Editing a nanobody against a bacterial DapH/DapD/GlmU-related protein

The target was a bacterial DapH/DapD/GlmU-related protein, possibly a single domain of it.

Target sequence: SGHPIDFERRNQGLEYAYPIVVGDNVWIGAGVQVMPGVTIGSNVVIGSGSIVTKNIPSNSVAVGNPCKVIRQITDDDRRKNWDR

Starting nanobody, numbered sequentially along the chain: QVQLVESGGGLVQAGGSLRLSCAVSGRTSSIKLLGWFRQAPGKEREFVATIIVSLGLSLYADSVKGRFTISRDTAKNMVFLQMNSLKIEDTALYYCAVGLRSRGYNFNSTSTYNYWGQGTQVTVSS

All structures and binding outcomes here were computed predictions, and none was measured in an experiment.

1. The first candidate changed the binder's leucine 55 to aspartate and glycine 56 to serine in CDR2, and phenylalanine 107 to threonine in CDR3. Leu55 had rested against target Asn43 and Ile73, and Gly56 had grazed Asp77 and Lys80. Phe107 had covered target Trp27, Ile28 and Gly29, pairing its backbone with Ile28. Following these edits, the binder was predicted to bind less tightly than the starting design, which remained the running best. No reliable pose emerged. Losing hydrophobic side chains was a plausible cause, though no single edit could be blamed.

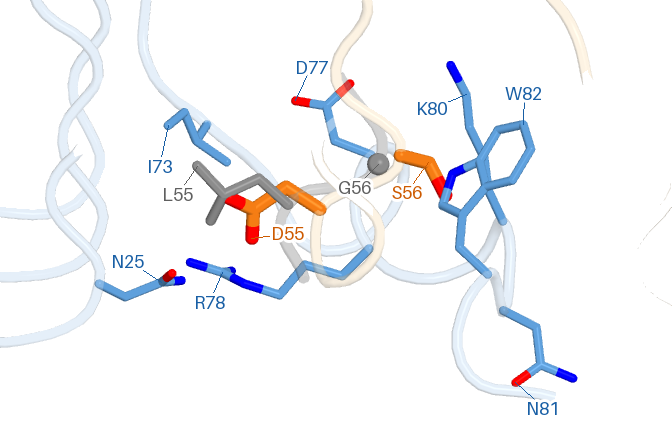
Leucine 55 to aspartate and glycine 56 to serine, overlaid on the earlier pose, with old side chains gray, new ones orange, and target residues including Ile73, Asp77 and Lys80 blue. The close-ups each come from a single predicted structure, whose polar contacts are dashed; some don't hold up in repeat predictions, and the text doesn't count them.

2. This candidate changed leucine 33 to phenylalanine in CDR1 and asparagine 108 to phenylalanine in CDR3. Leu33 had leaned on target Trp27, while Asn108 had touched Gly29 and hydrogen-bonded to Ser48 and the Ala30 backbone. Modeling suggested that the pair loosened binding versus the running best. The binder could not be placed with confidence. A phenyl ring cannot supply an amide's hydrogen bonds, which may have contributed.

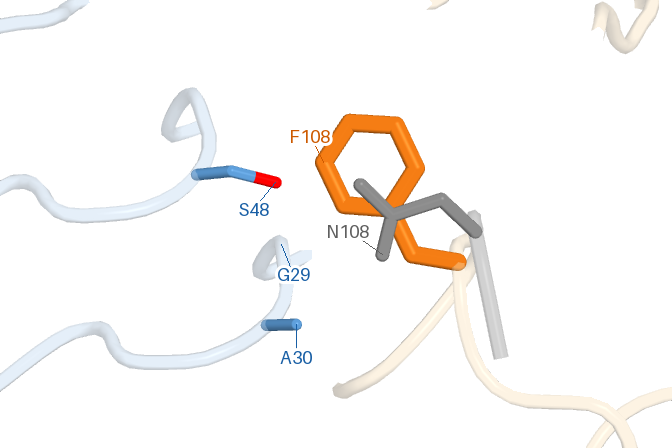
Asparagine 108 to phenylalanine, beside target Gly29, Ala30 and Ser48.

3. Valine 53 to isoleucine and glycine 56 to valine in CDR2 came with tyrosine 105 to valine in CDR3. Val53 had contacted target Trp82, Gly56 had brushed Asp77 and Lys80, and Tyr105 had both packed against Ile28 and paired with its backbone. The edits left the predicted hold on the target looser than that of the running best. With the pose uncertain, contacts could not explain the loss.

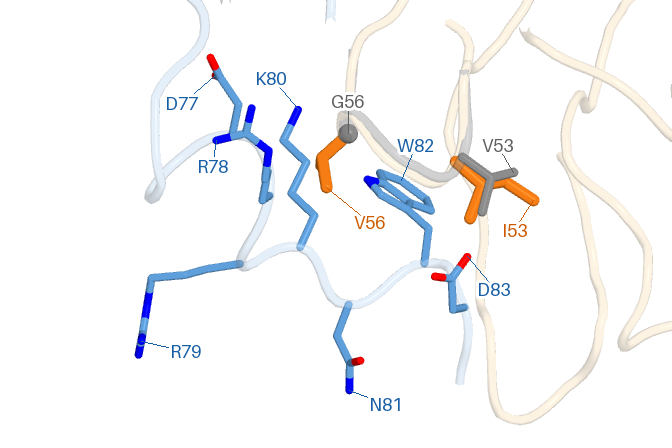
Glycine 56 to valine and valine 53 to isoleucine, overlaid on the earlier pose near target Asp77, Lys80 and Trp82.

4. Leucine 33 to methionine was combined with tyrosine 105 to isoleucine. The old residues had lain against target Trp27 and Ile28, respectively. Under these edits, computed binding was worse than for the running best. No dependable pose was found. Methionine is more flexible than leucine, and isoleucine branches close to the backbone, so either might have disturbed the fit.

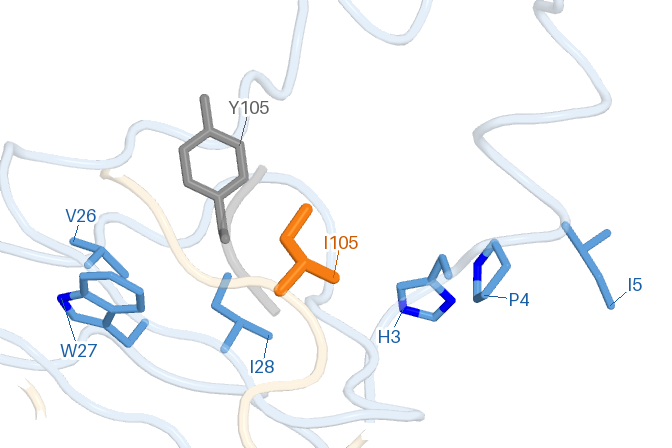
Tyrosine 105 to isoleucine, near target Val26, Trp27 and Ile28.

5. Leucine 33 to phenylalanine was tried alone, at the CDR1 contact with target Trp27. Following this edit, the binder was expected to bind less tightly than the running best. Its placement was unresolved, but this half of candidate 2 was evidently unfavorable by itself. The space beside Trp27 may have suited leucine's shape better than a larger, rigid ring.

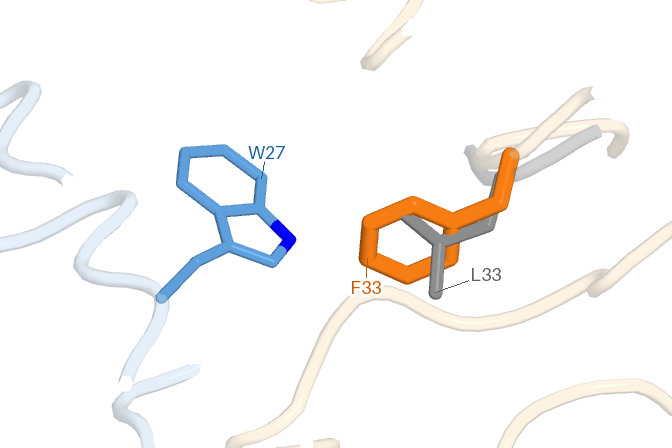
Leucine 33 to phenylalanine, beside target Trp27.

6. This candidate changed tyrosine 105 to glycine, removing the side chain from a CDR3 residue that had packed and backbone-paired with target Ile28. The modeled complex suggested tighter binding, and the candidate became the running best. Gly105 formed backbone hydrogen bonds with target Val26 as well as Ile28. Binder Arg103 gained a backbone pairing with target Asn25, and binder Asn108 settled against Ala30, although binder Lys32 lost contact with Trp27. Glycine's small size and freedom probably let CDR3 lie more closely along the target strand.

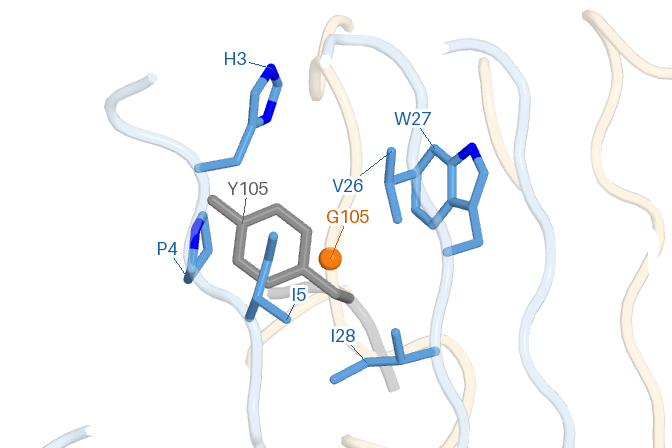
Tyrosine 105 to glycine, near target Val26, Trp27 and Ile28.

7. With Gly105 carried forward, the edits were phenylalanine 107 to tyrosine and asparagine 108 to lysine. Phe107 had covered target Trp27 through Gly29, and Asn108 had engaged Gly29, Ala30 and Ser48. The pair left the predicted hold looser than that of the running best. Tyr107 kept the old contacts, but Lys108 retained only hydrogen bonding to Ser48. The pose shifted, and binder Leu57 parted from target Asp77. The contacts pointed toward lysine as the problem, without isolating it.

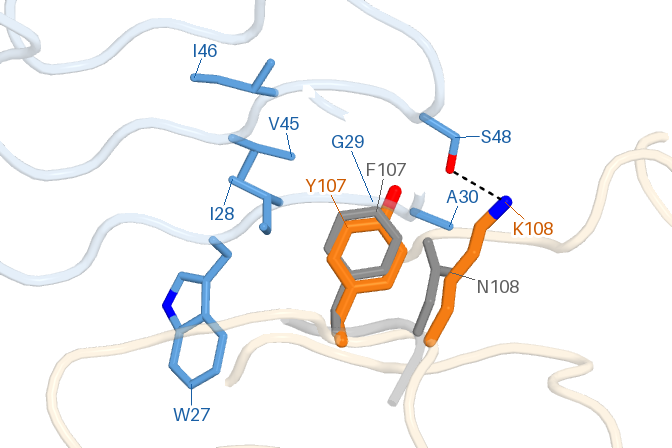
Phenylalanine 107 to tyrosine and asparagine 108 to lysine, near target Trp27, Gly29, Ala30 and Ser48.

8. Glycine 105 to tyrosine was paired with asparagine 108 to glycine. Gly105 had bonded to the backbone of target Val26 and Ile28, and Asn108 to Ala30 and Ser48. Under these edits, predicted binding was worse than for the running best. Tyr105 met target Phe7 instead of the strand, Gly108 made no lasting contact, and binder Arg103 lost its pairing with Asn25. Binder Ile51 and Ser58 reached target Asn81, apparently too little to offset the losses along CDR3.

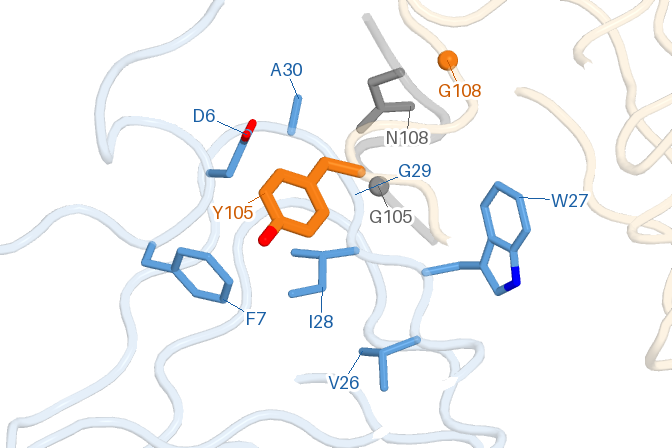
Glycine 105 to tyrosine and asparagine 108 to glycine, near target Phe7, Val26, Ile28 and Ala30.

9. The sole edit was leucine 57 to glutamine in CDR2, where Leu57 had rested on target Ile73 and Asp77. Following it, the binder was predicted to bind far less tightly than the running best. No trustworthy pose remained. Glutamine is similar in size but polar, so this position probably needed a nonpolar surface to set against Ile73.

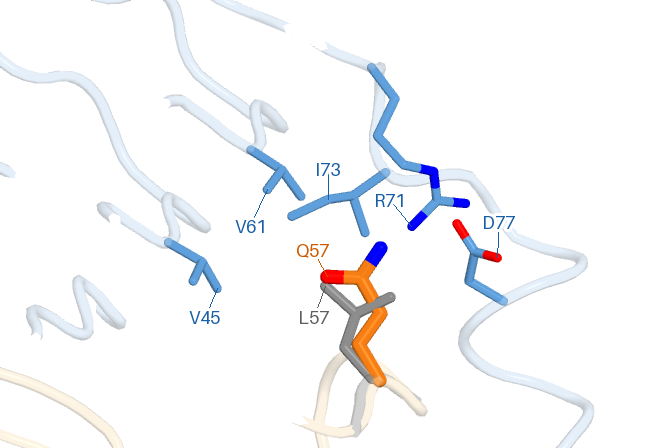
Leucine 57 to glutamine, overlaid on the earlier pose near target Val45, Val61, Ile73 and Asp77.

10. Leucine 59 to threonine in CDR2 accompanied phenylalanine 107 to isoleucine. Leu59 had touched target Val45, and Phe107 had spanned Trp27 through Gly29. Modeling suggested that these edits greatly loosened binding versus the running best. The binder had no settled position. Both edits reduced hydrophobic bulk, a likely cost, but their effects could not be separated.

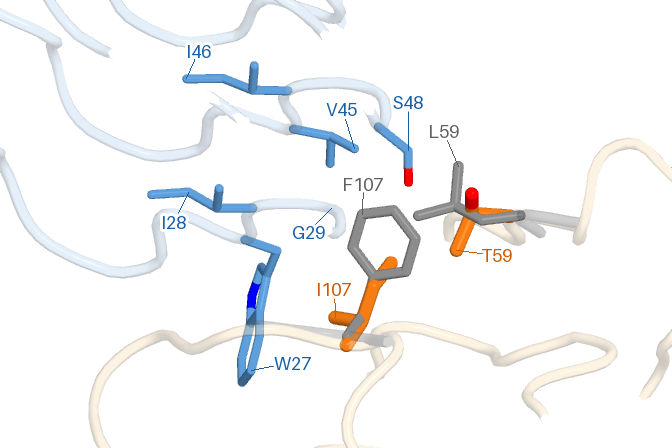
Phenylalanine 107 to isoleucine and leucine 59 to threonine, near target Trp27, Ile28 and Val45.

11. Asparagine 108 to arginine replaced the residue that had fitted against target Gly29 and Ala30 and hydrogen-bonded to Ala30 and Ser48. The edit left the computed hold far looser than that of the running best. No pose could be assigned reliably. These small target loop residues seemed to suit a short, neutral amide much better than a long, charged chain.

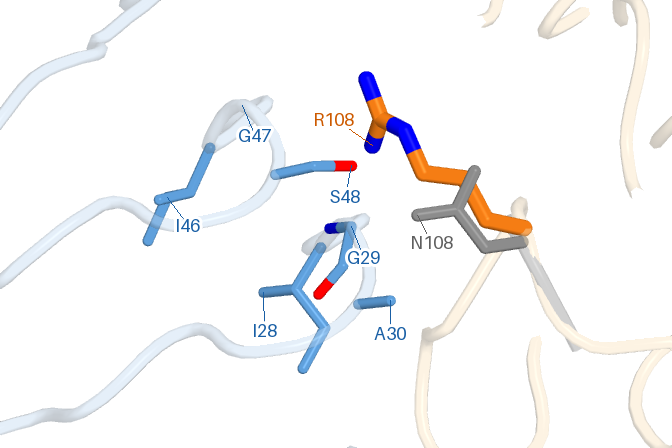
Asparagine 108 to arginine, overlaid on the earlier pose near target Gly29, Ala30 and Ser48.

12. Phenylalanine 107 to histidine exchanged the ring lying over target Trp27, Ile28 and Gly29. Under this edit, predicted binding was far worse than for the running best. The new contacts could not be established. Histidine is aromatic but smaller and more polar, which suggested that the site needed a broad hydrophobic face.

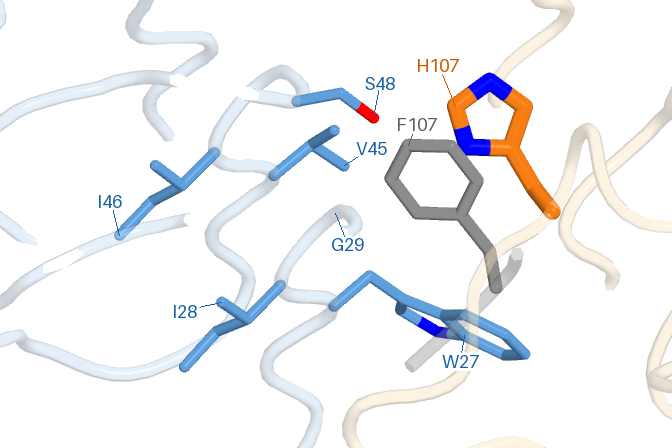
Phenylalanine 107 to histidine, beside target Trp27, Ile28 and Gly29.

13. This candidate combined isoleucine 51 to threonine in CDR2 with glycine 105 to leucine and asparagine 108 to isoleucine. Ile51 had only skimmed target Asn81, whereas Gly105 had bonded to Val26 and Ile28, and Asn108 to Ala30 and Ser48. Following these edits, the binder was expected to bind much less tightly than the running best. Its pose was indeterminate. Bulk at 105 and loss of the amide at 108 were both plausible causes.

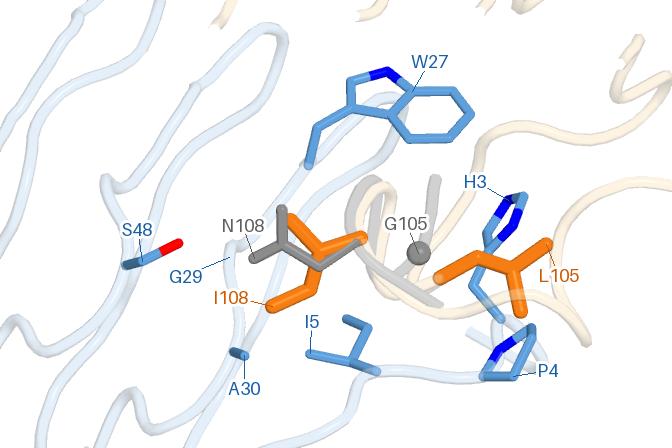
Glycine 105 to leucine and asparagine 108 to isoleucine, overlaid on the earlier pose near target Trp27, Ala30 and Ser48.

14. Leucine 57 to isoleucine came with arginine 103 to asparagine in CDR3. Leu57 had contacted target Ile73 and Asp77. Arg103 had formed a salt bridge with target Asp24 and used its backbone to bond with His3 and Asn25. The modeled complex suggested that the pair tightened binding, making this the running best. Ile57 stayed on Ile73, while Asn103 lay against Asp24 and hydrogen-bonded to the Asn25 backbone. Binder Ile52 gained packing on target Val45, and binder Thr74 bonded to the Trp82 backbone. Isoleucine preserved the nonpolar character that glutamine had removed, and the salt bridge appeared dispensable, but neither edit could be credited alone.

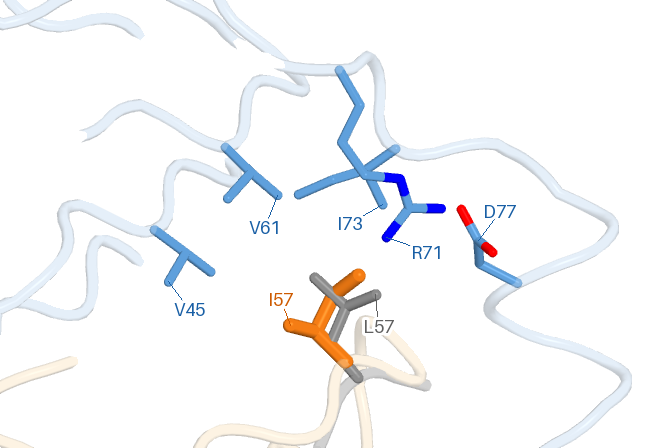
Leucine 57 to isoleucine, near target Val45, Val61, Ile73 and Asp77.

15. On the design carrying Ile57, Asn103 and Gly105, the edits were valine 53 to tyrosine, glycine 104 to serine and phenylalanine 107 to tyrosine. Val53 had lightly touched target Trp82, Gly104 in CDR3 had grazed Asn25 through Trp27, and Phe107 had covered Trp27 through Gly29. The edits left the predicted hold tighter, and all were carried into the running best. Tyr53 had no consistent target contact. Ser104 packed against Val26 and hydrogen-bonded to the Asn25 and Val26 backbone. Tyr107 kept the old contacts and added hydrogen bonds to target Ser48. Binder framework residue Arg72 bonded to the backbone of target Arg78 and Lys80, while binder Gly56 and Thr74 lost their bonds to Asn81 and Trp82, respectively. The new CDR3 hydroxyls offered a reasonable explanation, though no edit was isolated.

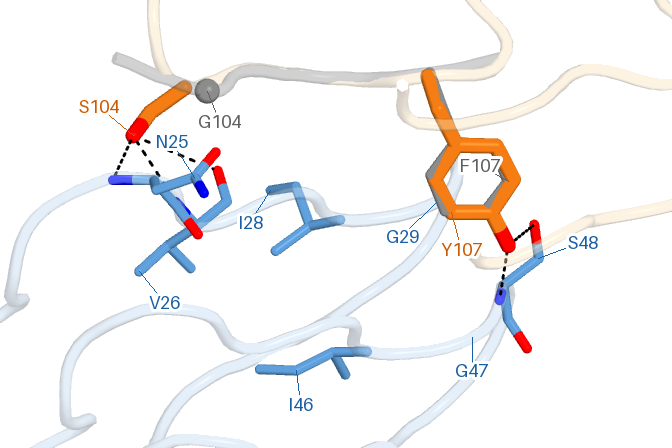
Phenylalanine 107 to tyrosine and glycine 104 to serine, near target Asn25, Val26, Ile28 and Ser48.

16. Serine 104 to lysine replaced the residue bonded to the backbone of target Asn25 and Val26. Under this edit, predicted binding was essentially unaffected, and the running best kept serine. Lys104 still touched Val26 but bonded to the backbone of target Val22 and Gly23. The longer chain apparently traded nearby partners for more distant ones of similar value.

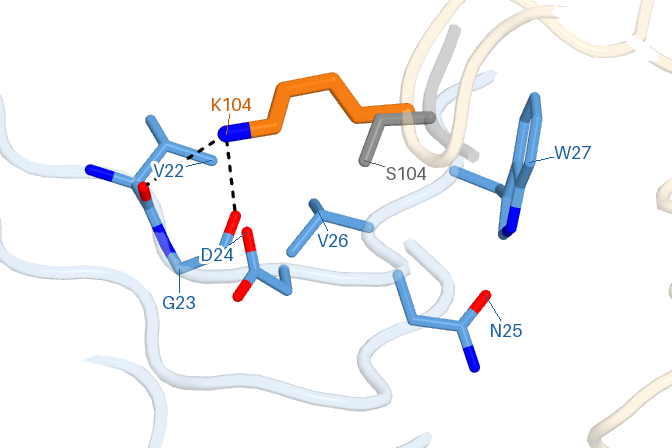
Serine 104 to lysine, near target Val22, Gly23, Asn25 and Val26.

Candidate 15 was the best overall, with a confidently modeled interface and far better predicted binding than the start. It carried valine 53 to tyrosine, leucine 57 to isoleucine, arginine 103 to asparagine, glycine 104 to serine, tyrosine 105 to glycine and phenylalanine 107 to tyrosine.

Final sequence: QVQLVESGGGLVQAGGSLRLSCAVSGRTSSIKLLGWFRQAPGKEREFVATIIYSLGISLYADSVKGRFTISRDTAKNMVFLQMNSLKIEDTALYYCAVGLRSNSGNYNSTSTYNYWGQGTQVTVSS

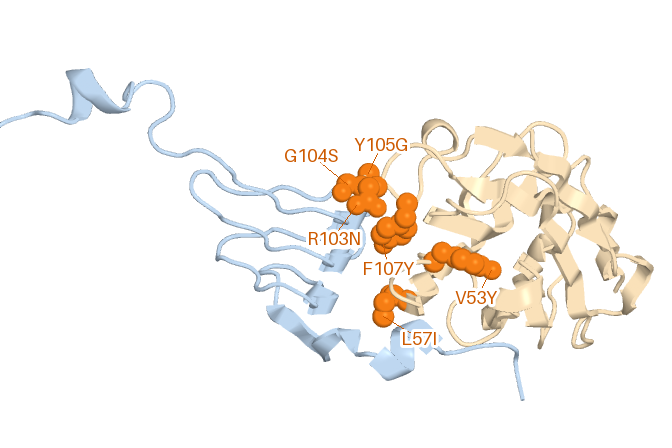
The whole final complex, with the target pale blue, the binder pale orange, and side chains differing from the start as orange spheres.

The predictions favored a CDR3 that paired its backbone with target Asn25, Val26 and Ile28, with glycine at binder position 105. They favored phenylalanine or tyrosine at 107, over target Trp27 through Gly29, and asparagine at 108 for hydrogen bonds to Ala30 and Ser48. Asparagine served at 103, and either serine or lysine at 104.

The favored design also kept aliphatic side chains on the target's hydrophobic surface: binder Leu33 and Ile52 on Trp27, Leu59 on Val45, Leu55 on Ile73, and Ile57 on Val45, Val61 and Ile73. Binder framework residues Ser71 through Thr74 added contacts around target Asn81 and Trp82.

The clearest choices to avoid, each predicted to weaken binding alone, were phenylalanine at 33, glutamine at 57, histidine at 107 and arginine at 108. Tyrosine at 105 was also less favorable than glycine. Other bulky residues at 105 and nonaromatic ones at 107 were disfavored too, but were tried only alongside other edits.